Replacing side chains in a minibinder against a CMP/dCMP-type deaminase domain

The target, a CMP/dCMP-type deaminase domain-containing protein from the Microgenomates group, had this sequence: MSRTIEREELEGLSPIIEAAREKANQSTCMKDRRGAVVFRDGQILGVAFNGPVSPHECNPGICFAICGLYAMHAERAAIMDAIAKGHDLEQASVLHVKVGEGGQVQVSGELRCEDCTGYMMCFLRKGTTLKEFYIFQENGWTAHTIPEADKITRKNLDL

The 82-residue binder began as: RRKYNLKLYREFRSSIFYRLLKAWNEHPELVLKYLSIDEIEEILKMAKIKYKKAKSKKEKEYFSDVIEAAEEILEILEELEN

In silico complex, binder last:
């Protein structure tokens, strides 16, 4: 179920949000700079930003045509980072951040990352249960179970 | 199972390709536990594109290693799925 994050929980999330923001600021994507953190019980397990568009360099004329096919989403990279660091993913959560020109957290909008949602659902199918997906929306930080995030994403994409 | 010399590739440490090599080198059981065939196939597809466009010998070796690792993982995952 989707839920709005209360003040007390938000205080605990502050280091997670800051880590995701710092990582998102490392992204070279000219369209959207995004970061993600995989965490459990306040512990950061993996961090990443959305993938570079090398070999083509990120530019408006090429970026939109190529980036949509070959960009690595921050969530997928952060999950791989956690695995590469040797962390078990059971009951881990994923927090997503989009940053603006000044490096501050922006409203990420609705859940529209069909590849990231599908990736997280693959872990559920293998008996591994990710806990929740966290995102900044217009009314504050929200958390969604992975199946609920997938349902919202499919609805937003008319699937 | 081949092991890869990650010291050669530290400049690429922020990429998903490097992370897959590190994961496969150091935590193959987690790779096989959590990563699906679809995920590895997508990484393989991208690594092949990067290999074709690589300009240096080091980059070609790097993406060749990623391709090799991904292909090895796929063989094992396909056997485990059936």

The site centered on the target helix bearing Arg76, Met80, Asp81, Ile83 and Ala84, and the loop that followed it. The binder's first two helices lay against this surface, while its third reached target Ser54, Tyr70 and Arg76. All structures were computed, and every effect on binding was judged from a prediction of the interface rather than measured.

Lys50→Asn, in the binder's third helix, was expected to enhance affinity. Lysine had hydrogen-bonded to target Ser54, whereas the shorter, neutral asparagine only rested against it. Binder Glu42 also lost its salt bridge to target Arg76. These losses did not explain the gain, but the variant became the running best.

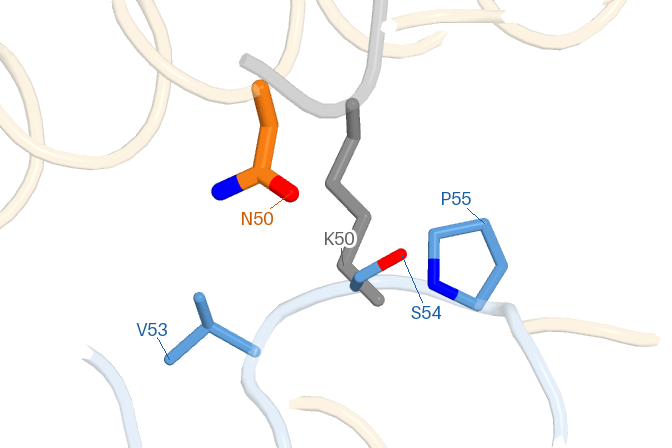
Lys50→Asn near target Val53, Ser54 and Pro55, with the old side chain gray, the new one orange and target residues blue. Here and below, any dashes link polar atoms that lie close in one sampled model; a bond that most other predictions lack is treated as absent in the text.

Arg19→Lys, in the first helix, was also predicted to enhance affinity. Both side chains lay against target Met80 and formed a salt bridge with Asp81, and binder Ile16 now touched target Ala77 as well. The slimmer lysine may have let the helix settle closer while preserving the charge pair. This replacement joined Asn50 in the running best.

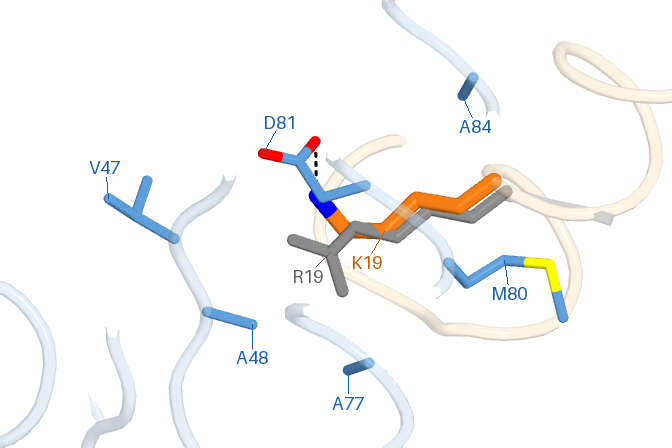
Arg19→Lys beside target Ala77, Met80, Asp81 and Ala84.

Tyr34→Arg, in the second helix, was expected to reduce affinity sharply. Tyrosine had nestled against target Asp88, Leu89 and Thr128, with hydrogen bonds to Asp88, Glu90 and the backbones of Leu89 and Arg125. With arginine, the binder could not be placed reliably. Despite the acids nearby, a flexible, charged chain was probably a poor substitute for the ring.

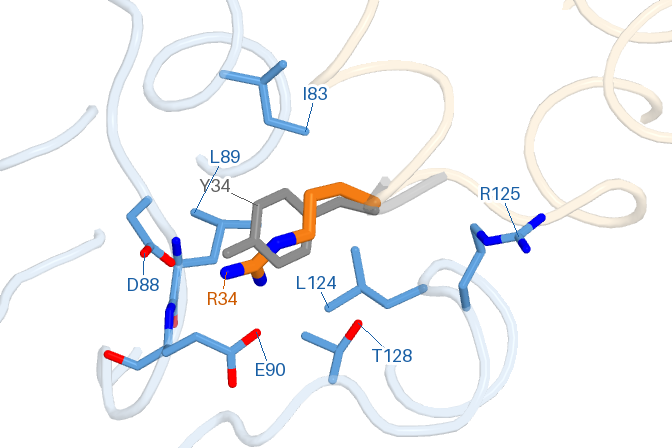
Tyr34→Arg, overlaid on the earlier pose, among target Asp88, Leu89, Glu90 and Arg125.

Met46→Val/Glu59→Leu left predicted affinity about the same. In the third helix, methionine had only grazed target Ala65 and Ile66, while valine met Tyr70 and Met72. In the fourth, leucine traded glutamate's hydrogen bond to target His56 for contact with Pro55. The new nonpolar contacts brought no net benefit, and neither replacement was kept.

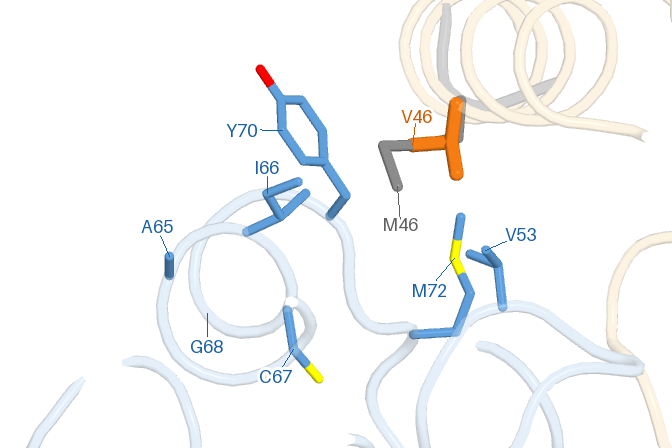
Met46→Val near target Ala65, Ile66, Tyr70 and Met72.

Ser14→Phe/Glu39→Thr likewise made little difference to expected affinity and was set aside. Binder residue 14, in a loop, touched target Phe49 with either side chain. In the third helix, threonine gave up glutamate's salt bridge to target Arg76 but stayed against Phe123 and hydrogen-bonded to its backbone, perhaps an even exchange.

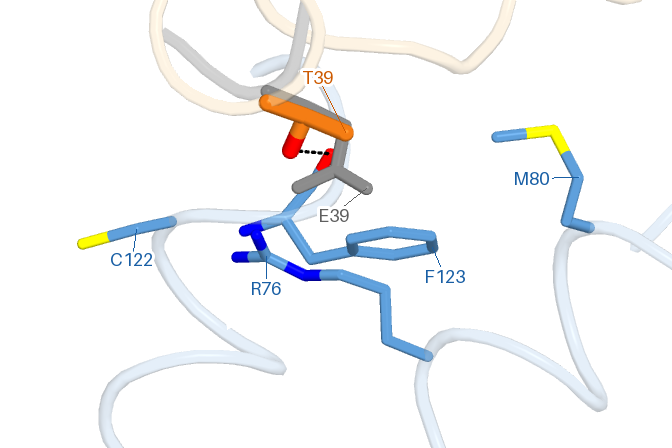
Glu39→Thr beside target Arg76, Met80, Cys122 and Phe123.

A large reduction in affinity was predicted for Leu32→Asp, in the second helix. Leucine had engaged target Arg125 only through a backbone hydrogen bond, which aspartate could in principle also make, yet no dependable binding arrangement emerged. The contacts did not account for this, although leucine may have supported the binder's own fold.

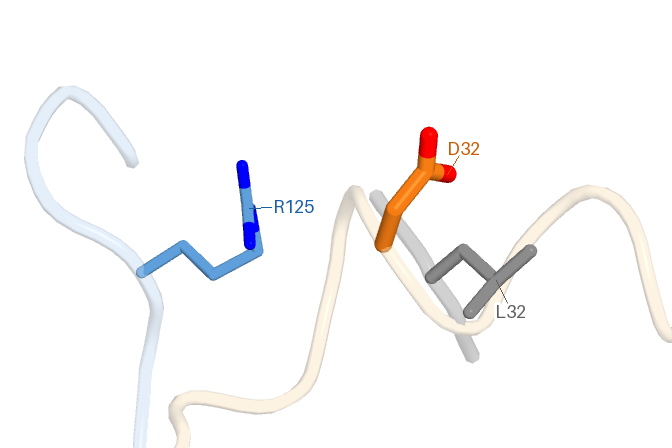
Leu32→Asp, overlaid on the earlier pose, next to target Arg125.

With Phe17→Ser/Glu59→Ser, expected affinity was essentially unchanged. Phenylalanine in the first helix had leaned on target Val53, and glutamate had bonded to His56. Neither serine held a lasting contact, suggesting that both interactions were dispensable. The running best stood.

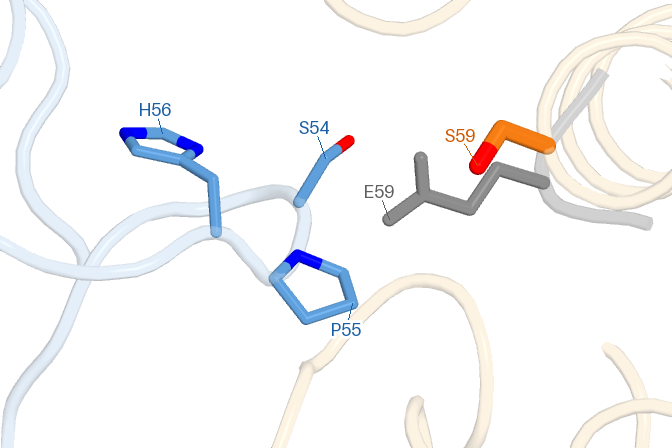
Glu59→Ser near target Ser54, Pro55 and His56.

His27→Phe/Lys33→Asp was expected to reduce affinity greatly. The loop histidine had rested on target Gly86, and the second-helix lysine had brushed Asp88, Glu90 and Arg125. The variant had no well-defined position on the target. Aspartate might have been repelled by the two target acids, but the effects of the replacements could not be separated.

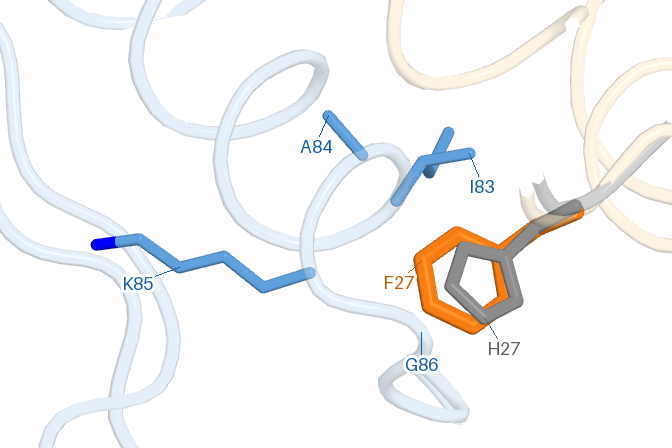
His27→Phe, overlaid on the earlier pose, beside target Ile83, Ala84, Lys85 and Gly86.

Ser36→Tyr, in the loop after the second helix, had no clear effect on predicted affinity and was not retained. Serine had hydrogen-bonded to the backbone of target Cys122 and Phe123, whereas tyrosine lay against Tyr119 and Cys122. Nearby, binder Leu32 and Tyr34 lost their backbone bonds to target Arg125, while Leu35 gained one to Lys126. New contacts apparently offset the lost ones.

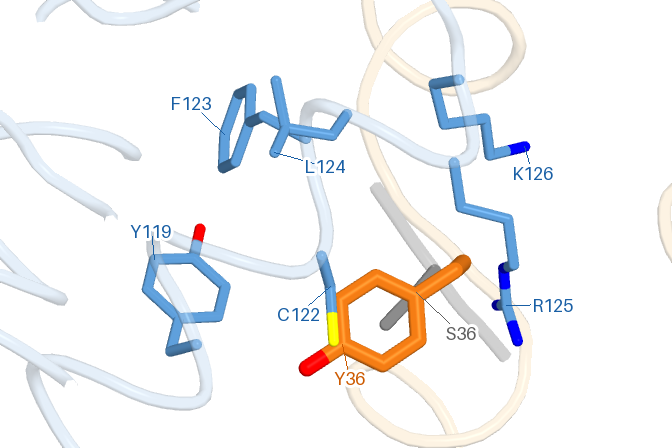
Ser36→Tyr alongside target Tyr119, Cys122 and Phe123.

Lys33→Phe was predicted to reduce affinity markedly. Although lysine had made only glancing contact with target Asp88, Glu90 and Arg125, phenylalanine left the binder's placement uncertain. This single replacement showed that the position mattered, possibly because a positive charge complemented the two acids. In the starting design, Lys33 had formed a salt bridge with target Asp88.

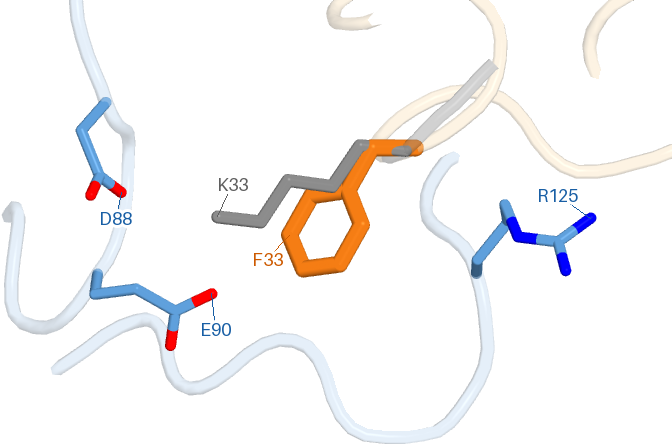
Lys33→Phe, overlaid on the earlier pose, near target Asp88, Glu90 and Arg125.

For Lys33→Glu/Ser36→Glu, expected affinity again fell steeply. The pair removed both the positive charge near target Asp88 and the hydroxyl beside the Cys122–Phe123 backbone, and no convincing complex was modelled. The result fitted a need for lysine at binder position 33, though Glu36 may have contributed.

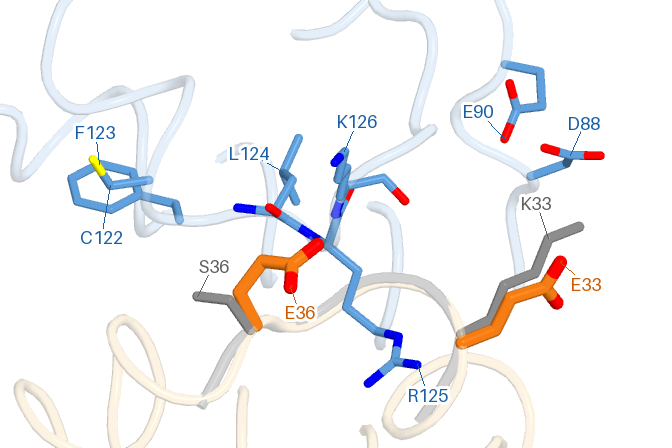
Lys33→Glu/Ser36→Glu, overlaid on the earlier pose, near target Asp88, Glu90, Cys122 and Phe123.

Met46→Lys was expected neither to enhance nor to reduce affinity appreciably. It exchanged light contact with target Ala65 and Ile66 for a positive charge close to Arg76. Any repulsion may have been balanced by new contacts of binder Glu59 and Phe63 with target Pro55 and Ser54, respectively. Methionine was retained.

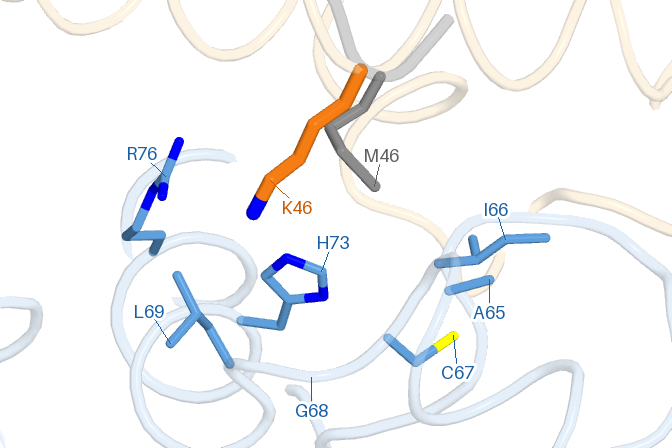
Met46→Lys near target Ala65, Ile66 and Arg76.

Leu30→Tyr, in the second helix, brought a large predicted reduction in affinity. Leucine had touched target Gly86, and tyrosine reached His87 too. Binder Tyr34 lost its hydrogen bonds to target Glu90 and Arg125 while meeting Ile83 and Phe123. The bulkier ring may have fitted poorly, but a similar rearrangement had been tolerated with Ser36→Tyr, so the contacts left the loss largely unexplained.

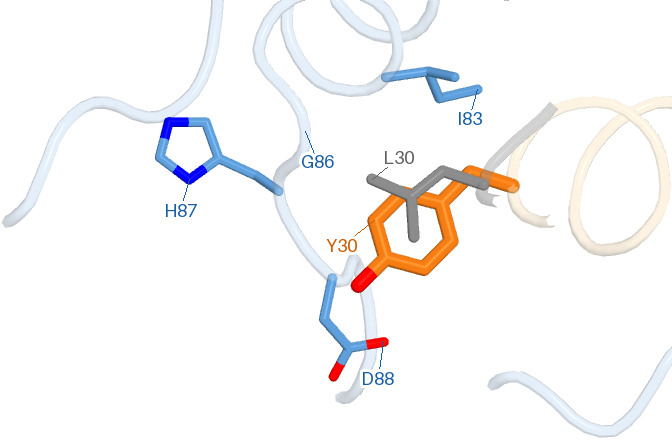
Leu30→Tyr beside target Ile83, Gly86, His87 and Asp88.

Leu35→Phe/Glu59→Ala was expected to reduce affinity substantially. Phenylalanine kept the loop leucine's contacts with target Met80 and Ile83, but the binder shifted, and its Ile16 and Leu20 lost touch with target Arg76 and Met80, respectively. Alanine gave up the bond to target His56. Since other variants had tolerated losing that bond, crowding by the ring was the likelier cause, though it was not tested alone.

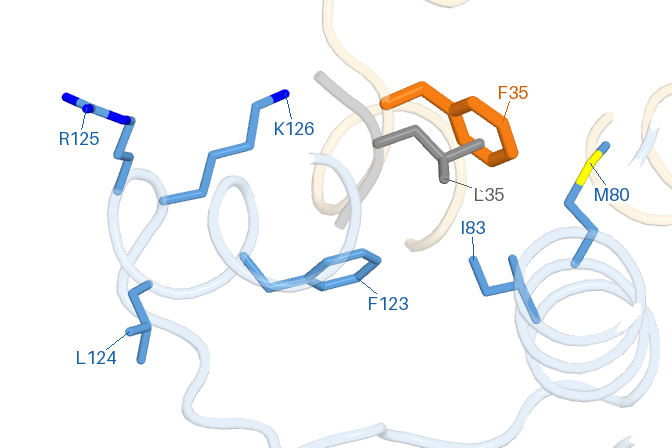
Leu35→Phe among target Met80, Ile83 and Phe123.

After His27→Asn, predicted affinity remained roughly level. Asparagine replaced histidine's contact with target Gly86 by hydrogen bonds to the backbone of Ile83 and Ala84, where its amide could cap the helix end. Losses elsewhere, including the bond from binder Tyr34 to target Glu90, may have cancelled any benefit. It was not carried forward.

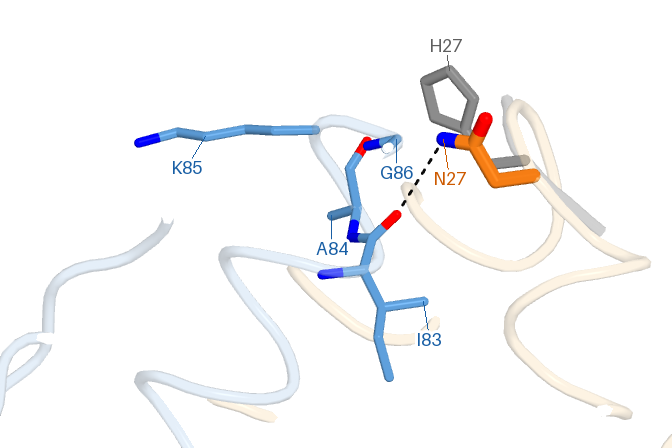
His27→Asn next to target Ile83, Ala84, Lys85 and Gly86.

Ser14→Asp/Tyr34→Phe was expected to enhance affinity. Aspartate touched target Phe49 as serine had. Phenylalanine lacked tyrosine's side-chain hydrogen bonds, but stayed against target Asp88 and Leu89, met Thr129 instead of Thr128, and kept the backbone bond to Arg125. Binder Ile49 also gained contact with target Tyr70. The ring thus seemed more important than its hydroxyl, although neither replacement could be credited alone. Both entered the running best.

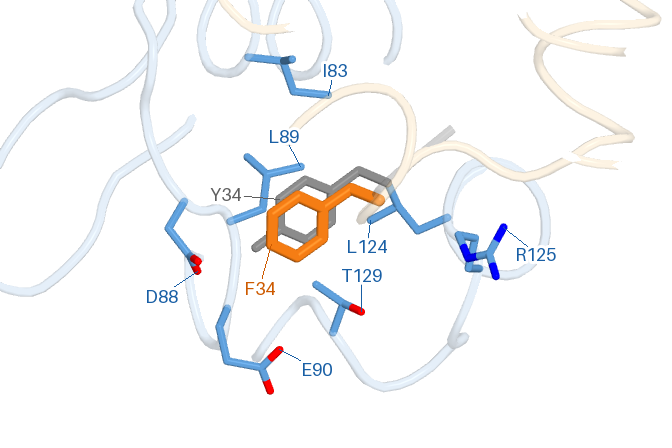
Tyr34→Phe among target Asp88, Leu89, Glu90, Arg125 and Thr129.

The best design overall carried Ser14→Asp/Arg19→Lys/Tyr34→Phe/Lys50→Asn. Its interface was modelled with confidence, and its expected affinity was far above that of the starting design.

Its sequence was: RRKYNLKLYREFRDSIFYKLLKAWNEHPELVLKFLSIDEIEEILKMAKINYKKAKSKKEKEYFSDVIEAAEEILEILEELEN

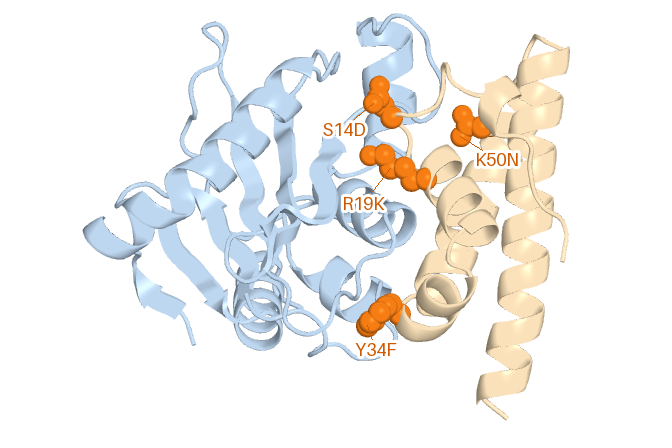
The final complex, with the target pale blue, the binder pale orange and side chains that differ from the start shown as orange spheres.

The predictions favored a nonpolar center, with binder Ile16, Leu20, Ala23 and Leu35 covering the patch formed by target Met80, Ile83 and Ala84. Around it, they favored binder Lys19 opposite target Asp81, Lys33 near target Asp88, and an aromatic ring at position 34 against target Leu89, with no need for a hydroxyl. Asparagine was preferred to lysine at binder position 50, while positions 14, 17, 46 and 59 appeared permissive.

They argued against arginine at binder position 34, aspartate at 32, loss of Lys33, and a bulky ring at 30 or, less certainly, 35. Extra hydrogen bonds and contacts did not by themselves bring a predicted gain.